Editing a nanobody against the flagellar secretion chaperone FliS

The nanobody covered a mostly helical surface of clostridial FliS, where a small hydrophobic patch lies among charged side chains. All structures and outcomes described here were computed, and none was checked by experiment.

Target sequence: MQNPYEKYRQQSVMTMTQGDMISLLYSELGDRLGKGLICLENKDYEGCNTAFKKAQEILTHLTATLDRKYEVADKLAALYDFFKYQIIQSNIRKEAGPVEEILPMIKELQEVFVQADKQVRIENSVG

Starting nanobody: QLQLVESGGGLVQPGGSLRLSCEASGFTFSTVAMAWYRQAPGKQRELVAFILVDGTAFYADSVKGRFTISRDNAKNTVYLQMNSLRPEDTAIYYCAKRVYTPEGTRTDYWGKGTPVTVSS

In silico complex, binder last:
């Protein structure tokens, strides 16, 4: 069965420029969360707030770019909402755990998008 | 029995390099995130870098671009390559295991530390 994120990329119109932008947003999201965790652990709460706020802005942008006519987009939107919730909980509680939980999920999603984009490029080159 | 043994510290001139090692035993190394902390005299211990089980690494701004954390799961070892060392990097460096629970409570285990002195 095809991965739902791969199906989303195949069903939506994406250019190389748009694909590169999504990949950069996931990379920046991961970086902001990692930086925020280090700030949090070091009791730099101002640095943590700045990093986590930027991470939430990235997730809001990712949500806004979804083409909601596709059913898989609703699942992605719900997942992005869960990520935002975990970031808020980590910041309110001053505890690393909620963000540490979502970091590997974000990396896994990033890899899924990279693989789906690679498959689309292969199909286009044949045609 | 859980042990974390740091090595590789020493005296180095500004601009020099050191490679710290931390050998772990007594737990399944490949399933836990690992970290390096440091504590300078009179200061709080700070998180310098951490590395996930898949090798994804994160760094404090003060060391980003100069330090590289890595892991070798076959040798149960985490490393910290420290380049372009500065006097402000002088500290005792500690290897730590990071444990997450659903309640947000974590139990870190610390090594004895390895001292690093960067003389001006």

Residues are numbered sequentially along each chain, not by an antibody scheme.

Round 1 combined F58L and R98Y. The binder's Phe58, in CDR2, rested on target Gly34 and Leu103, while Arg98, in CDR3, formed salt bridges with target Glu41 and Glu100. The pair merited a look because it impaired predicted binding. No reliable pose emerged, but losing an aromatic ring and a complementary charge could both have contributed.

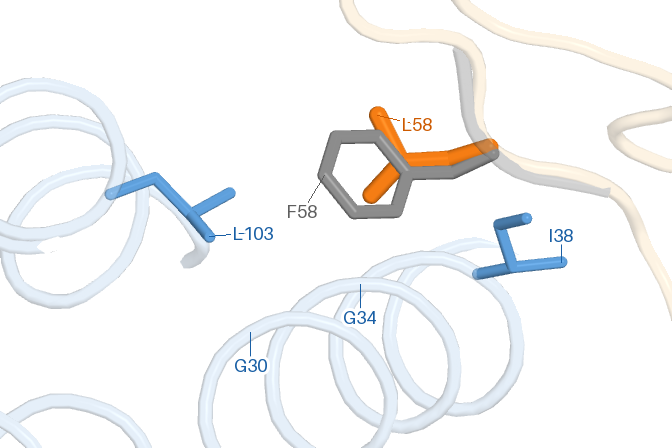
F58L overlaid on the earlier pose near target Gly34 and Leu103, with the old side chain gray, the new one orange and target residues blue. These views use one predicted model apiece and draw its polar contacts as dashes; the description keeps to bonds found in a majority of the models.

Round 2 tried V53P and R106Y. Val53 in CDR2 had no consistent contact, whereas Arg106 in CDR3 paired with target Glu41 and Glu100. The edits appeared to impair modelled binding severely. The binder's placement became uncertain, perhaps because the salt bridges were lost or proline strained CDR2.

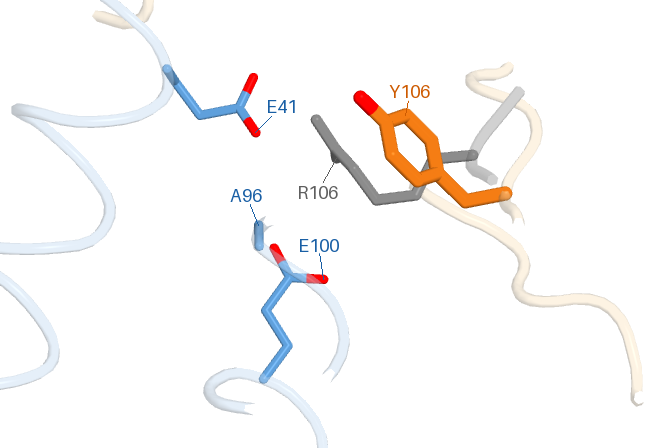
R106Y near target Glu41, Ala96 and Glu100.

Round 3 paired Y59M with R98Y. Tyr59 in CDR2 only grazed target Ile38, while Arg98 bridged the two glutamates. With these edits, the complex was predicted to form less readily. New contacts could not be assigned, though the recurrence of R98Y cast suspicion on the lost charge.

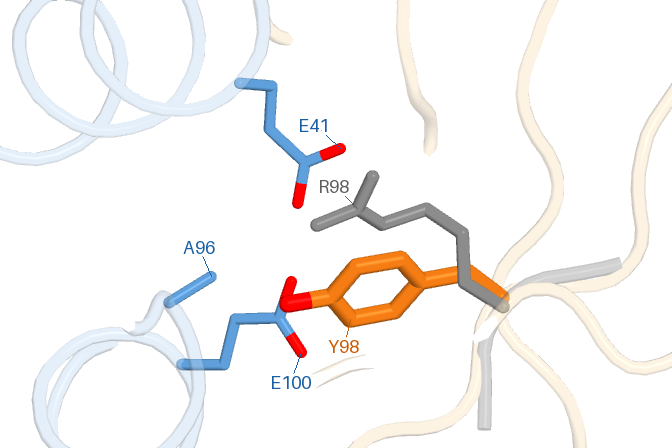
R98Y overlaid on the earlier pose near target Glu41 and Glu100.

Round 4 joined F50W to R98Y, again removing the bridging arginine. Phe50 in CDR2 lay against target Gly34, Leu37, Ile38 and Leu103. This combination was notable because it greatly weakened predicted binding. It gave no dependable pose and fared worse than the other R98Y pairs, suggesting that tryptophan was too bulky for the patch.

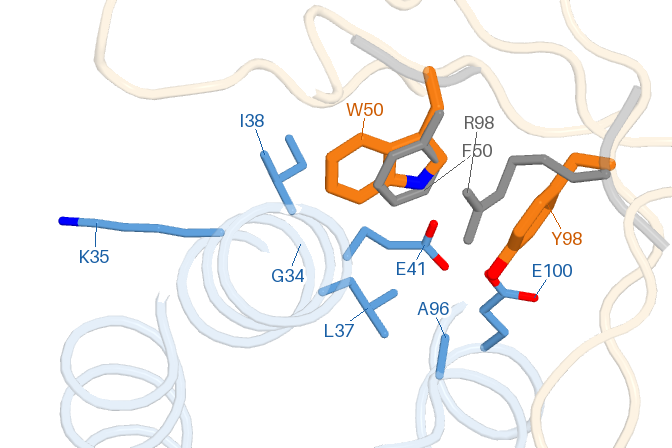
F50W and R98Y overlaid on the earlier pose near target Leu37, Ile38, Glu41 and Glu100.

Round 5 made F50Y, on the hydrophobic patch, and Y59F, at the edge of target Ile38. Together they appeared to impair computed binding. The model settled on no clear arrangement. Burying a hydroxyl at position 50 may have been costly, although Y59F could not be excluded.

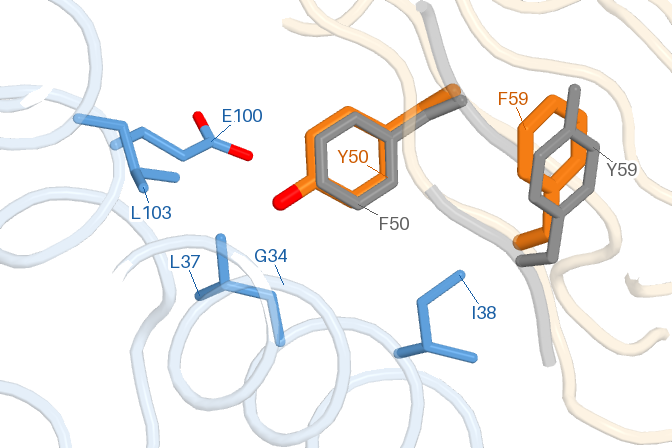
F50Y and Y59F near target Leu37, Ile38 and Leu103.

Round 6 introduced V53T, at a position without a steady partner, and F58N, replacing the ring over target Gly34 and Leu103. The resulting complex was expected to form less readily. Its geometry was unresolved, but a small polar amide probably covered this surface poorly.

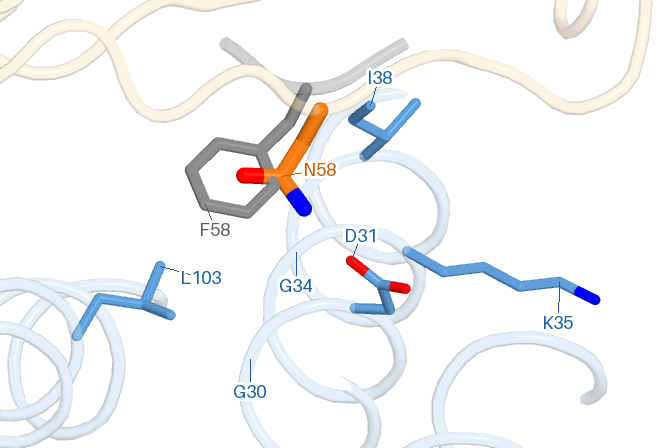
F58N near target Gly30, Gly34 and Leu103.

Round 7 applied F50A and F58H to the rings that shared target Gly34 and Leu103. The pair was of interest because it reduced predicted binding. No trustworthy pose remained, plausibly because alanine and the more polar histidine offered too little hydrophobic surface.

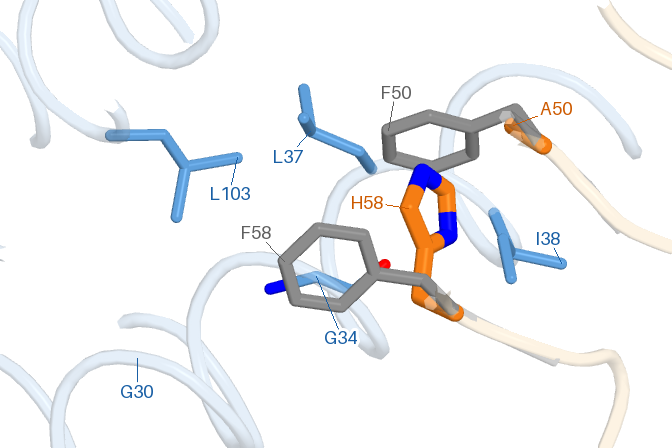
F50A and F58H overlaid on the earlier pose near target Gly34, Ile38 and Leu103.

Round 8 combined R98Q and Y100R in CDR3, where Arg98 held its salt bridges and Tyr100 leaned on target Glu101. The edits appeared to weaken modelled binding. Contacts were uncertain, but a positive charge two positions along seemingly could not stand in for Arg98.

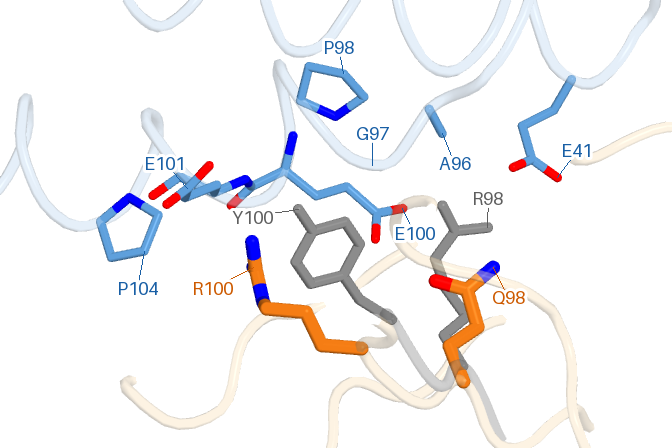
R98Q and Y100R overlaid on the earlier pose near target Glu41, Glu100 and Glu101.

Round 9 tested Y59L, beside target Ile38, with R106Y, opposite target Glu41 and Glu100. So edited, the binder was predicted to form its complex far less readily. It could not be placed reliably. R106Y had now accompanied two large losses, implicating that edit without isolating it.

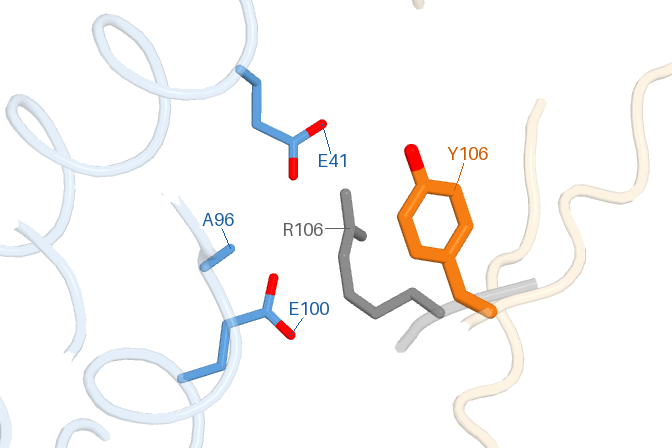
R106Y overlaid on the earlier pose near target Glu41 and Glu100.

Round 10 put F50R on the hydrophobic patch and R106K opposite the glutamates. These edits deserved attention because they sharply impaired computed binding. No convincing pose resulted. Since lysine preserved the charge at 106, an arginine among nonpolar target residues seemed the likelier cause.

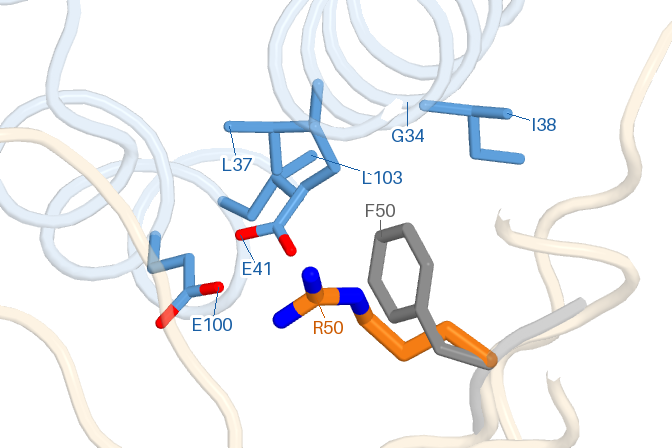
F50R overlaid on the earlier pose near target Leu37, Ile38 and Leu103.

Round 11 made F58Y and Y100P in the starting nanobody, still the best design so far. Phe58 touched target Gly34 and Leu103, and Tyr100 touched target Glu101. The edits appeared to improve predicted binding greatly, and both were carried forward. Tyr58 lay along target Gly30, Asp31 and Gly34, and Pro100 met target Glu100. Elsewhere, binder Tyr37 packed against target Glu41, while target Lys107 gained a salt bridge from Asp54 and a hydrogen bond from Thr56. Glycines leave a helix face open to a flat ring, and tyrosine may have suited its polar rim, while proline may have stiffened CDR3. Their contributions could not be separated.

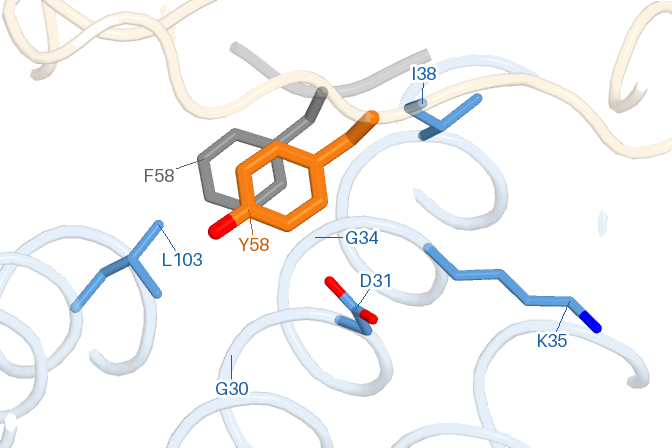
F58Y near target Gly30, Asp31 and Gly34.

Round 12 added Y58K and P102A to this design. Tyr58 covered the target's glycine-bearing helix face, and Pro102 in CDR3 brushed target Gly97. After these edits, the complex was expected to form much less readily. The pose was indeterminate. Flexible, charged lysine probably replaced the ring poorly, and alanine may have loosened the loop.

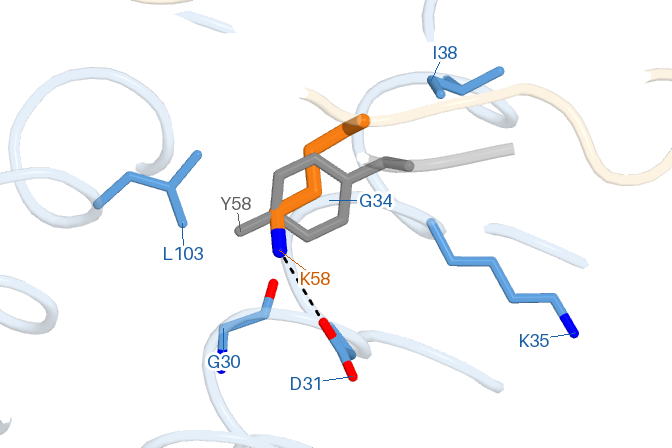
Y58K near target Gly30, Asp31 and Gly34.

Round 13 tried R98I and T101H in CDR3. Arg98 still bridged target Glu41 and Glu100, and Thr101 skimmed target Gly97. The pair was instructive because it strongly impaired predicted binding. The binder adopted a different pose, with Ile98 on target Met21. His101 lay against target Met16 and Thr17 and hydrogen-bonded to the backbones of Met16 and Asp67. Losing Arg98 may have released the binder from its original site.

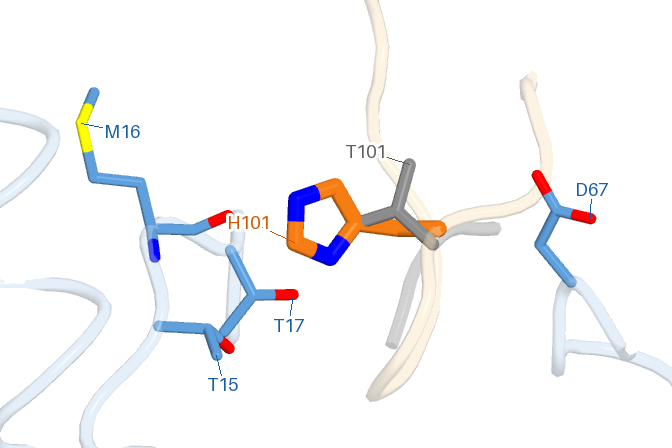
T101H near target Met16, Thr17 and Asp67, with the old binder overlaid on the new pose.

Round 14 made T105G and R106V in CDR3. In the best design so far, Thr105 hydrogen-bonded to target Glu100, and Arg106 no longer had a steady contact. The edits appeared to improve modelled binding and were kept. Val106 settled against target Ala96 and Glu100, while Gly105 lightly touched target Glu95 and Gly97. Binder Gln44 gained contact with target Lys43, as did Phe50 and Leu52 with target Leu103, although the Tyr37 packing and both bonds to Lys107 from round 11 disappeared. With its salt bridges already gone, Arg106 was probably dispensable, and compact valine beside a flexible glycine may have fitted more closely.

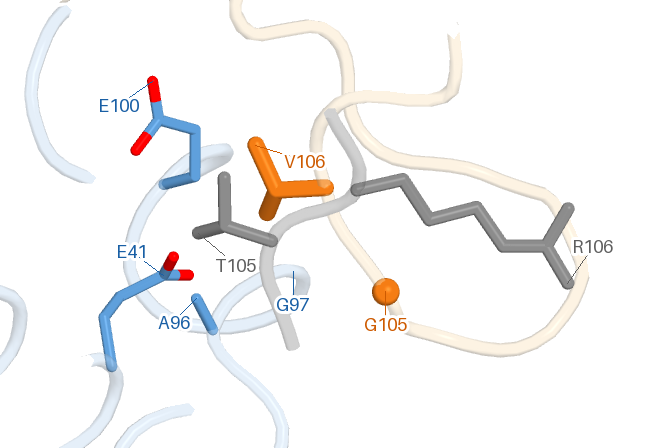
T105G and R106V near target Ala96, Gly97 and Glu100, with the old binder overlaid on the new pose.

Round 15 combined D54S in CDR2 with G105K. Asp54 made only slight contact with target Lys107, as did Gly105 with target Glu95 and Gly97. With both edits, the complex was predicted to form more readily, and they were retained. Ser54 packed against target Lys107, and Thr56 exchanged packing for a hydrogen bond to that lysine. Lys105 rested on target Glu95, where its charge may have suited the acidic surroundings, although no salt bridge was seen.

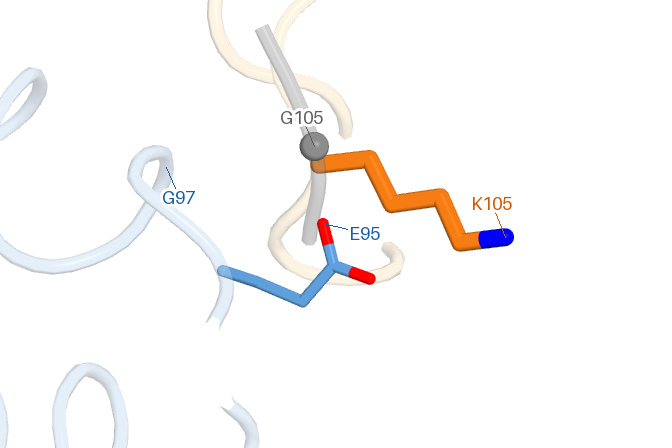
G105K near target Glu95 and Gly97.

The best design overall carried D54S, F58Y, Y100P, T105K (by way of glycine) and R106V. Its interface was confidently modelled, and its predicted binding was far better than that of the starting nanobody.

Final nanobody: QLQLVESGGGLVQPGGSLRLSCEASGFTFSTVAMAWYRQAPGKQRELVAFILVSGTAYYADSVKGRFTISRDNAKNTVYLQMNSLRPEDTAIYYCAKRVPTPEGKVTDYWGKGTPVTVSS

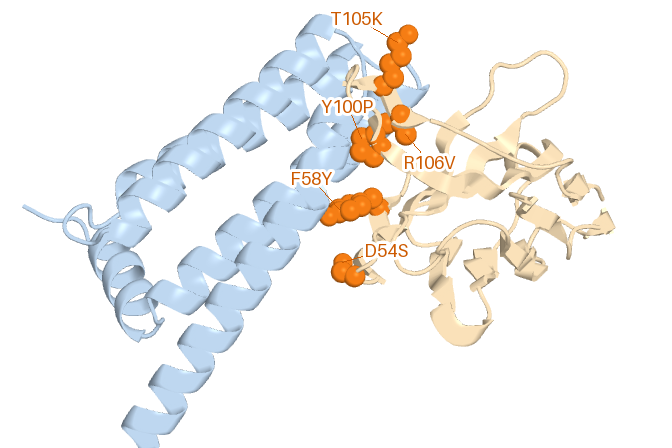
The final complex, with FliS pale blue, the nanobody pale orange and side chains that differ from the start as orange spheres.

Because edits always came in pairs, the preferences at single positions remained inferences. The predictions favored an aromatic core, with binder Phe50 on target Leu37, Ile38 and Leu103 and Tyr58 over target Gly30 and Gly34, together with Arg98 bridging target Glu41 and Glu100. Around this core they favored compact Pro100 and Val106 near target Glu100, Lys105 beside target Glu95, and small polar Ser54 and Thr56 at target Lys107. The framework residues Tyr37, Leu47 and Asp61, never edited, engaged target Glu41, Ile38 and Lys35, respectively. The predictions disfavored designs that removed Arg98, made position 50 larger, smaller or more polar, gave up the six-membered ring at 58, or placed tyrosine at 106.